# Changing a nanobody against a lactose/cellobiose PTS IIA subunit

The target is the lactose/cellobiose-specific IIA subunit of the PTS system from Bacillota.

Target sequence: MEDIETLLMQIISYSGDCKSSCIEALDLFKEEDYSQANSKLESAYNSLLKAKKIHAKLLSESVDSSTMQISLFLVHAEDQMMSAETIITLVRKFLEIIKKEEGKSND

Starting nanobody, numbered sequentially along the chain: QVQLQESGGGLVQAGGSLRLSCAASGSDFSNAVMGWYRQAPGKQREFVAISHLGFTYEAGSVKGRFTISRDNAKNTVYLQMNSLEPEDTAVYYCNVVLGGERYWGQGTQVTVSA

Modelled complex:
């Protein structure tokens, strides 16, 4: 149904959404809106999951000796997805650290 | 509301050049995947090119002749088409993927005469 280029574009788009949502979460956390910051992190995670599901579908379809070729387009999609995973991981850690420091100061 | 406005199509002699434009509005397109597809009469729509965050990729059938570029300040993607051949005759569609959603322009006709 979907051509490979469309699936690659979707992987890239969902990965971008993950990264943008992570940046928004940091901004919300700076404003001390922790509830909305956490909501944005969940949105980021869901976007990354969508990218990963499309990626897994591409990989599983190539197992039938399909002609899935490695192109720079595929490499770019892989790069964007891994970048998104790295960023969400770091942002979650930053927010954990900041929440712990605020807990200490609210003694 | 995402809106796409294409321009730049027309009639040109073989060997000539055209530059297509697609202006996007109604959202933040800084992270959007923007590109071009085309559909020749009686054929399936086929991928032509994409641009994303400085990355560009053109289909093998047009590589070396077509170049995609982008102006993020104007939310506009361009397709420079050089060394045009009659087989490039098609309706060219702007394509944007944003938030996982795919958007299409109305298409612009490119006709290459022998």
């Amino acid at each position: 149904m979907e051509d490979i280029e469309t699936l690659l574009m979707q992987i890239i788009s969902y990965s971008g959404d993950c990264k943008s949502s992570c940046i928004e979460a940091l901004d919300l956390f700076k404003e001390e809106d922790y509830s909305q910051a956490n909501s944005k992190l969940e949105s980021a995670y869901n976007s990354l999951l969508k990218a990963k599901k499309i990626h897994a579908k591409l990989l599983s379809e190539s197992v039938d000796s399909s002609t899935m070729q490695i192109s720079l387009f595929l490499v770019h999609a892989e790069d964007q997805m891994m970048s998104a995973e790295t960023i969400i991981t770091l942002v979650r850690k930053f927010l954990e650290i900041i929440k712990k420091e605020e807990g200490k100061s609210n003694d | 509301q995402v809106q796409l406005q294409e321009s730049g199509g027309g009639l040109v002699q073989a060997g000539g050049s055209l530059r297509l434009s697609c202006a996007a509005s109604g959202s933040d397109f800084s992270n959007a995947v923007m590109g071009w597809y085309r559909q020749a009469p009686g054929k399936q729509r086929e991928f032509v090119a994409i641009s994303h965050l400085g990355f560009t990729y053109e289909a093998g059938s047009v590589k070396g002749r077509f170049t995609i570029s982008r102006d993020n300040a104007k939310n506009t993607v361009y397709l420079q088409m050089n060394s045009l051949e009659p087989e490039d005759t098609a309706v060219y569609y702007c394509n944007v993927v944003l938030g996982g959603e795919r958007y299409w322009g109305q298409g612009t006709q490119v006709t290459v005469s022998a």

All structures and outcomes here are computed predictions, and none has been checked at the bench.

## L to E at position 53, Y to K at position 57

With these two CDR2 changes, predicted affinity falls relative to the starting design, which remains the template. The nanobody's Y57 lies against target S71 and F73, whereas K57 reaches only F73. Position 53 just grazes target Q80 with either side chain. Replacing a broad ring with a flexible, charged chain probably weakens the packing, though E53 may share the blame.

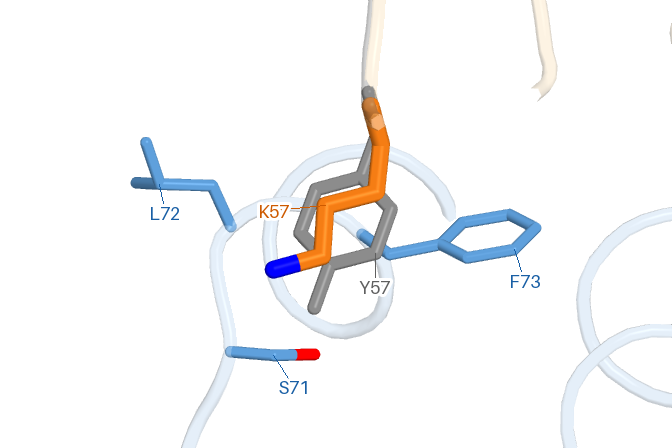
Y to K at position 57, with the old side chain in gray, the new one in orange, and target S71, L72 and F73 in blue. The close-ups each come from a single predicted structure, whose polar contacts are dashed; the text counts only contacts that most of the models share.

## N to D at position 31, G to L at position 100

This pair brings a large predicted loss. In CDR3, the backbone of G100 hydrogen-bonds to target S13. L100 gives up that bond and rests on target Y14, while nanobody V97 loses contact with target M9. In CDR1, D31 drops the faint contact N31 makes with target S20. Glycine may allow a loop shape that leucine disfavors, but neither change is tested alone.

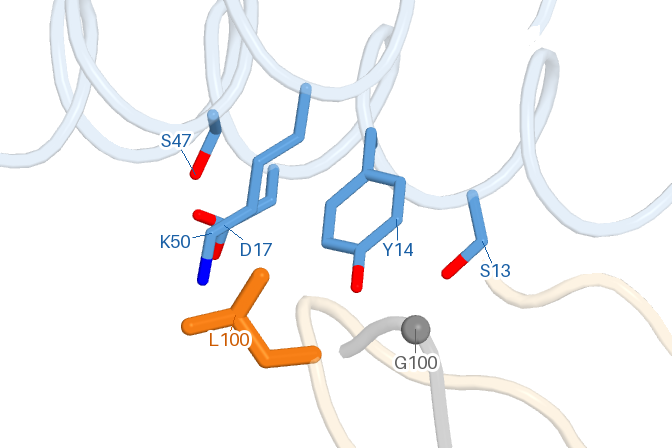
G to L at position 100, near target S13, Y14 and D17.

## V to N at position 33, F to I at position 55, G to R at position 100

The triple mutant is far less likely to bind, by the model. It has no reliable placement on the target, so only the old contacts offer clues. The template's V33 sits against target M9 and I12, and its F55 covers target L72, F73 and H76. Making the first polar, removing the second's ring and replacing the glycine beside target S13 could each do harm.

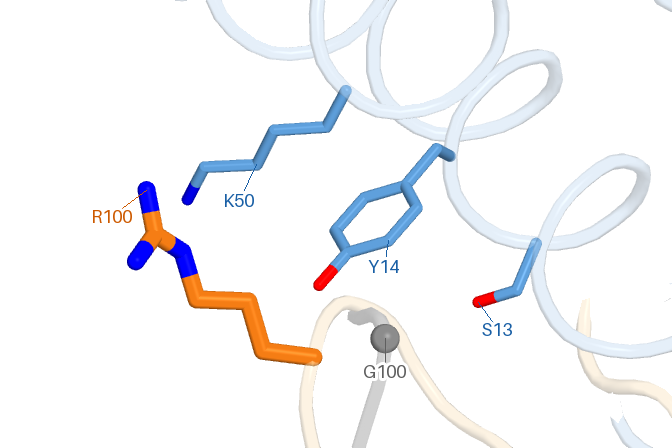
G to R at position 100, overlaid on the template's pose, with target S13, Y14 and K50.

## L to I at position 98, G to K at position 99

Predicted affinity rises with these neighboring CDR3 changes, and both enter the template. I98 only brushes target S13, as L98 does, and K99 preserves the backbone hydrogen bond from G99 to that serine. A backbone bond can survive a new side chain if the loop keeps its shape. These unchanged contacts do not explain the gain or show which change supplies it.

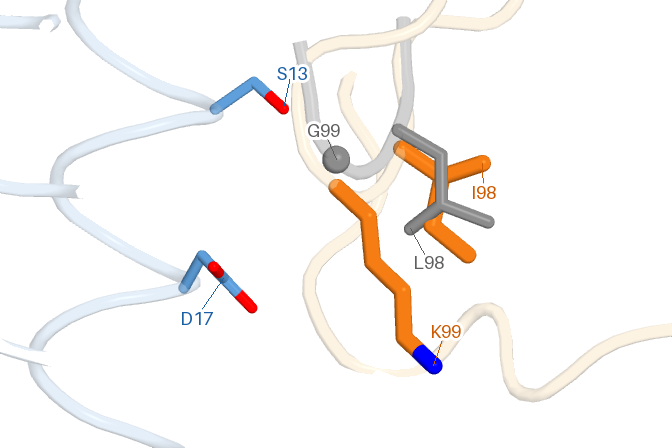
L to I at position 98 and G to K at position 99, beside target S13 and D17.

## N to S at position 31

Serine here leaves predicted affinity about level, so the template keeps N31. The asparagine makes only glancing contact with target G16 and S20, and the shorter serine has no consistent partner. In this template there seems to be little to lose.

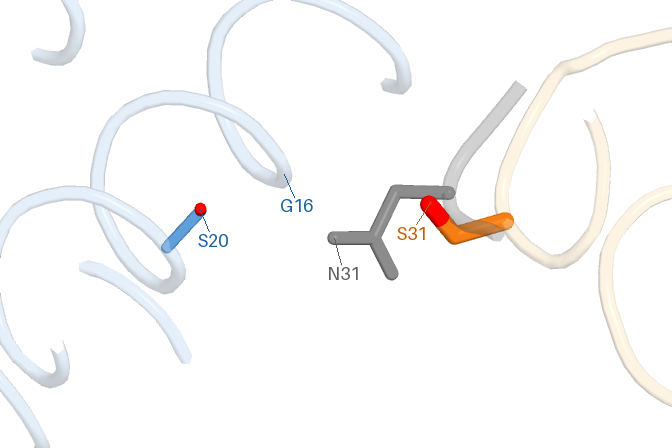
N to S at position 31, with target G16 and S20.

## F to M at position 55, Y to F at position 57

This double mutant underperforms the template in silico. M55 retains contact with target F73 and H76 but misses L72, which F55 also reaches. The nanobody's F57 meets target S71 and F73 just as tyrosine does. A new backbone hydrogen bond from nanobody H52 to target H76 is not enough to compensate. Methionine is hydrophobic, but it probably covers this patch less well than a flat ring.

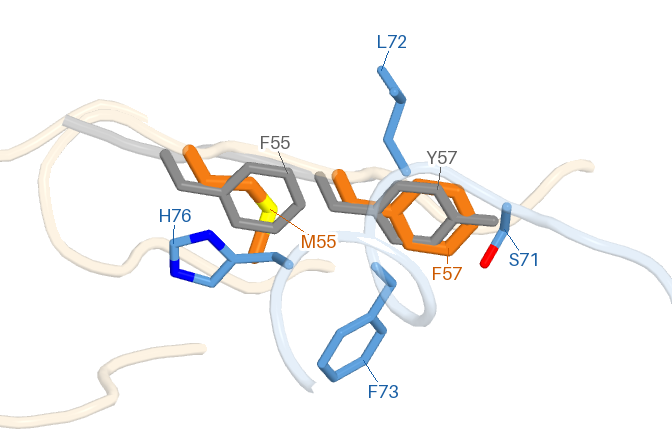
F to M at position 55 and Y to F at position 57, against target S71, L72, F73 and H76.

## I to Y at position 50, L to I at position 53, Y to L at position 57

Predicted affinity falls steeply with these three changes, and no dependable bound structure emerges. The template's I50 touches target M9 and F73, where a much larger tyrosine may not fit. L57 also removes the ring that lies against target S71 and F73, while position 53 has only a marginal contact with target Q80 at stake. Crowding is plausible but unproven.

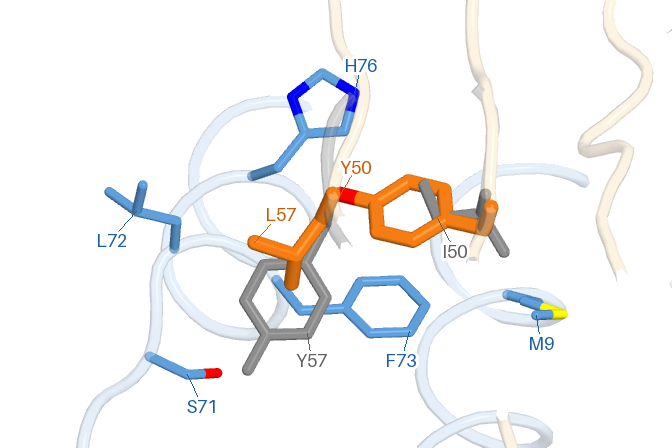
I to Y at position 50 and Y to L at position 57, with target M9, S71 and F73.

## Y to F at position 57

On its own, this change is essentially neutral in silico, and Y57 stays. Both rings rest on target S71 and F73, so the hydroxyl appears dispensable. That points to M55 as the likely source of the loss when it accompanies F57.

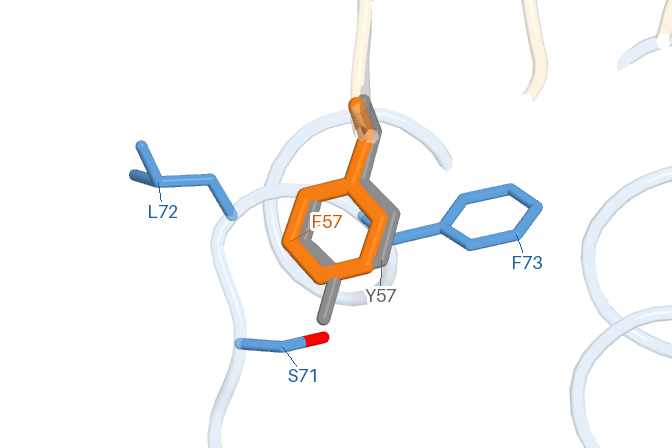
Y to F at position 57, next to target S71, L72 and F73.

## L to F at position 53, F to R at position 55

A large predicted loss follows from this pair. Where nanobody F55 contacts target L72, F73 and H76, R55 holds only H76, and framework residue F47 also comes away from target F73. The new F53 merely skims target H76 and Q80. A charged group seems poorly suited to the nonpolar patch, and a ring two positions away does not replace the missing one.

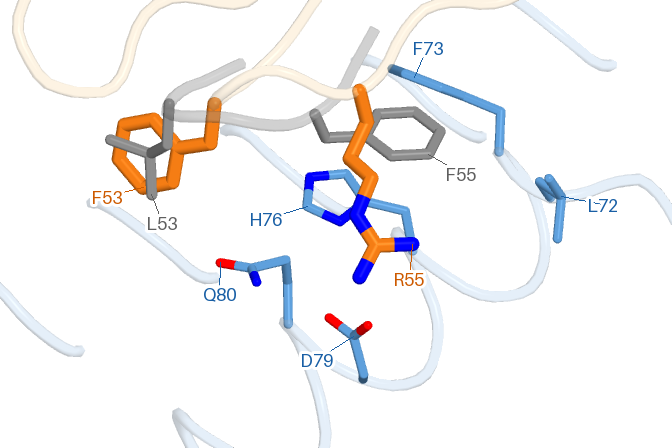
L to F at position 53 and F to R at position 55, with target L72, F73, H76 and Q80.

## F to N at position 55

This single change makes the nanobody much less likely to bind, by the model. The mutant cannot be placed with confidence, so its contacts are unknown. Small, polar asparagine presumably cannot cover target L72, F73 and H76 as phenylalanine does. Together with the methionine and arginine mutants, this argues for a large hydrophobic ring at position 55.

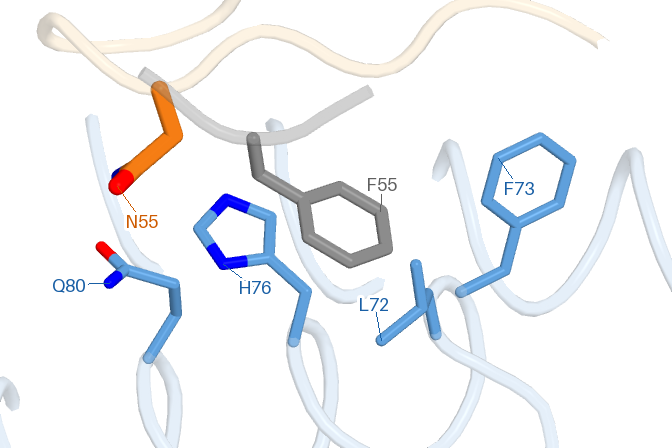
F to N at position 55, alongside target L72, F73 and H76.

## V to M at position 33, L to M at position 53, R to K at position 102

Together, these changes sharply decrease predicted affinity. M33 keeps valine's contacts with target M9 and I12 and adds S13, but M53 has no stable partner, and K102 loses arginine's hydrogen bond to target T6, hardly reaching it. Elsewhere, nanobody Y37 loses its hydrogen bonds to target D3 and T6, and nanobody V97 leaves target M9. The longer side chain at 33 may displace its neighbors, although three simultaneous changes leave the cause open.

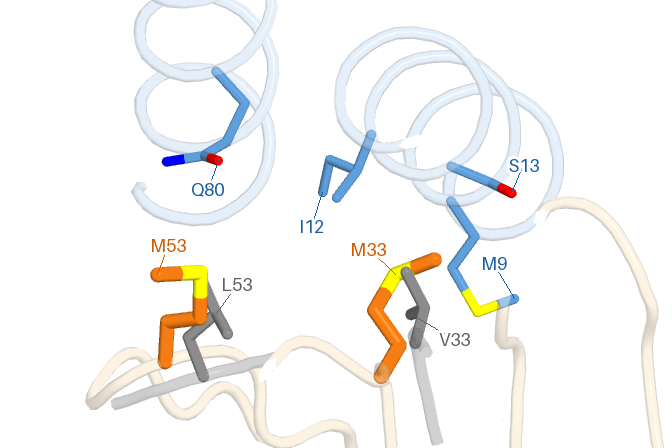
V to M at position 33 and L to M at position 53, with target M9, I12, S13 and Q80.

## I to V at position 50

Trimming isoleucine to valine gives a predicted gain, and V50 joins I98 and K99 in the template. Both side chains contact target M9 and F73, so the partners alone do not explain the difference. One possibility is that removing a carbon lets the surfaces settle together more comfortably while keeping the site hydrophobic.

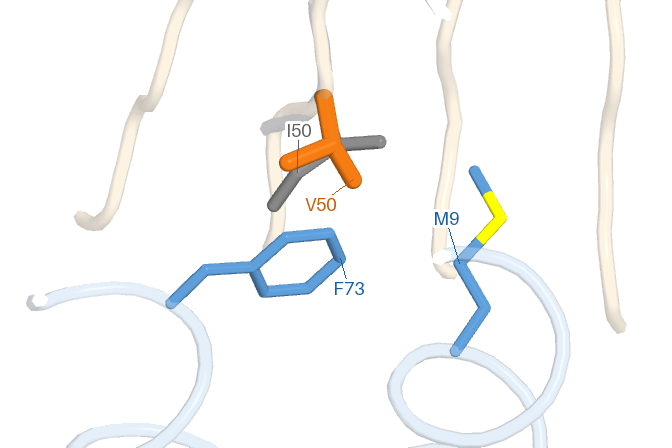
I to V at position 50, beside target M9 and F73.

## Y to F at position 57, on the V50 template

Predicted affinity again holds roughly steady, and the template retains tyrosine. Either residue lies against target S71 and F73. The same result in two backgrounds strengthens the inference that the ring does the work here.

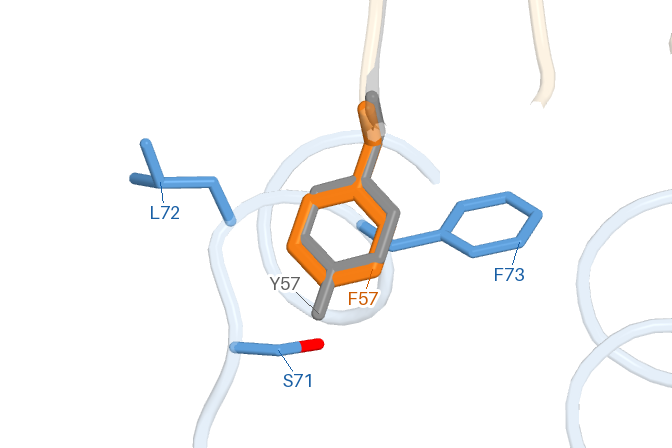
Y to F at position 57, shown with target S71, L72 and F73.

## V to W at position 33, Y to I at position 57, I to A at position 98

This combination underperforms badly in silico and yields no trustworthy binding arrangement. Tryptophan is far bulkier than the valine nestled against target M9, I12 and S13, and I57 lacks the ring that meets target S71 and F73. A98 replaces a residue in only slight contact with target S13. The first two look more disruptive, but their effects cannot be separated here.

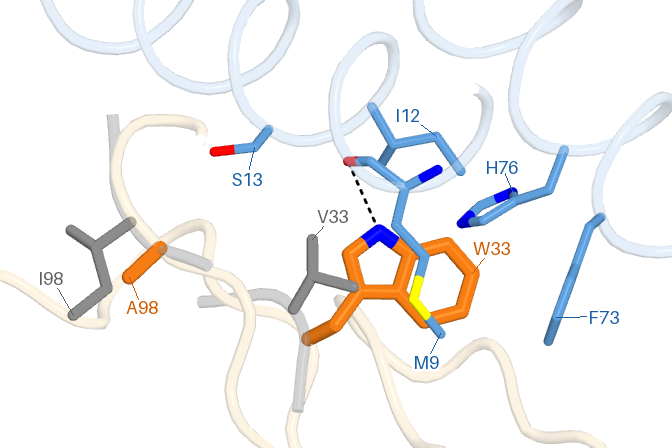
V to W at position 33 and I to A at position 98, near target M9, I12 and S13.

## H to N at position 52, L to G at position 53, R to K at position 102

Predicted affinity increases, and all three changes pass into the template. N52 keeps histidine's contact with target I12 and its hydrogen bond to target H76, but no longer packs against H76 or Q80. Neither L53 nor G53 has a steady target partner. K102 leans on target T6 without arginine's hydrogen bond, and nanobody V97 loses contact with target S13.

These thinner contacts do not account for the gain. Smaller residues at 52 and 53 might relax CDR2, but that is conjecture. K102 now appears in both a losing and a winning mutant, a reminder not to judge one change by its group's result.

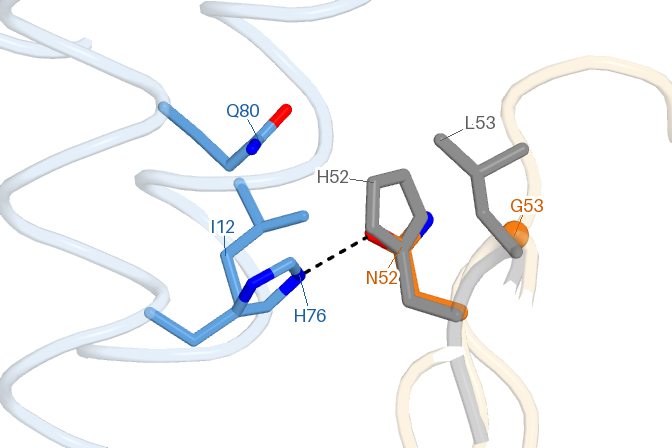
H to N at position 52 and L to G at position 53, with target I12, H76 and Q80.

## V to W at position 33

Tryptophan alone causes a large predicted loss. Whereas V33 simply rests on target M9, I12 and S13, W33 contacts target M9, I12 and F73 and hydrogen-bonds to S13 and the M9 backbone. Nanobody K102 even gains a salt bridge to target E2. However, nanobody N31, which in this template sits against target G16 and hydrogen-bonds to its backbone and to S20, loses all those interactions. The bulky ring probably shifts CDR1, at a cost the new contacts do not repay.

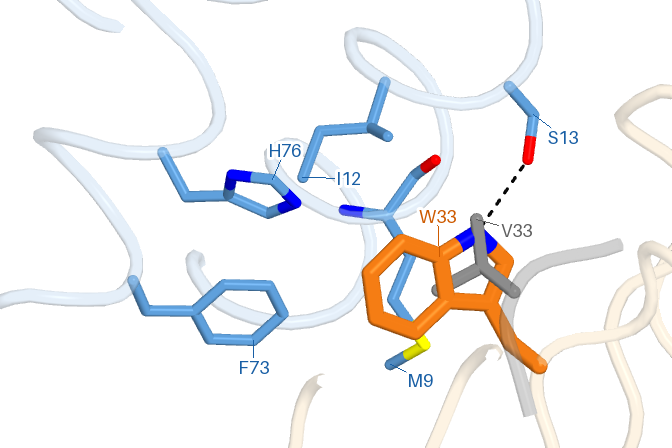
V to W at position 33, among target M9, I12, S13 and F73.

## The best design and what this target wants

The best design carries V50, N52, G53, I98, K99 and K102. It far outperforms the starting nanobody in silico, and its interface is predicted with confidence.

Final sequence: QVQLQESGGGLVQAGGSLRLSCAASGSDFSNAVMGWYRQAPGKQREFVAVSNGGFTYEAGSVKGRFTISRDNAKNTVYLQMNSLEPEDTAVYYCNVVIKGEKYWGQGTQVTVSA

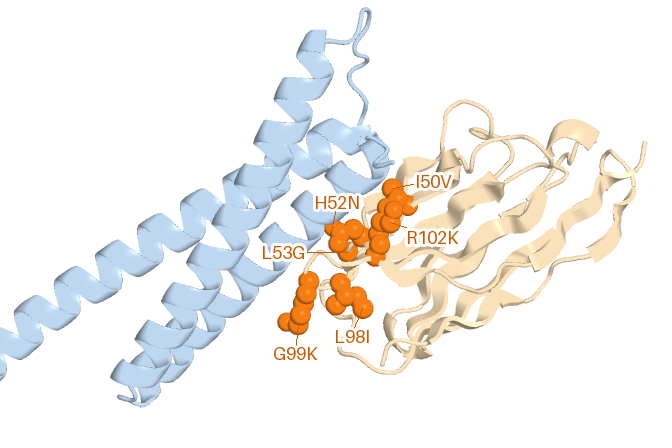
The final complex, with the target in pale blue, the nanobody in pale orange and side chains that differ from the start as orange spheres.

The predictions favor closely fitted hydrophobic packing around target M9, I12, L72 and F73. On the nanobody, that means compact valines at 33 and 50, supported by F47 and V97, and aromatic rings at 55 and 57. Phenylalanine is the best residue tried at 55, while tyrosine and phenylalanine serve about equally at 57.

Modelled hydrogen bonds surround this core: nanobody Y37 to target D3 and T6, nanobody N31 to target G16 and S20, and nanobody N52 to target H76. The CDR3 backbone at K99 and G100 holds target S13, with G100 also reaching target Q10. Nanobody positions 53, 98, 99 and 102 can accept changes, though their individual contributions remain unresolved.

The predictions disfavor bulk at 33 and polar replacements at 55. With less certainty, because the evidence comes from combined changes, they also argue against enlarging 50, removing the ring at 57 or replacing G100.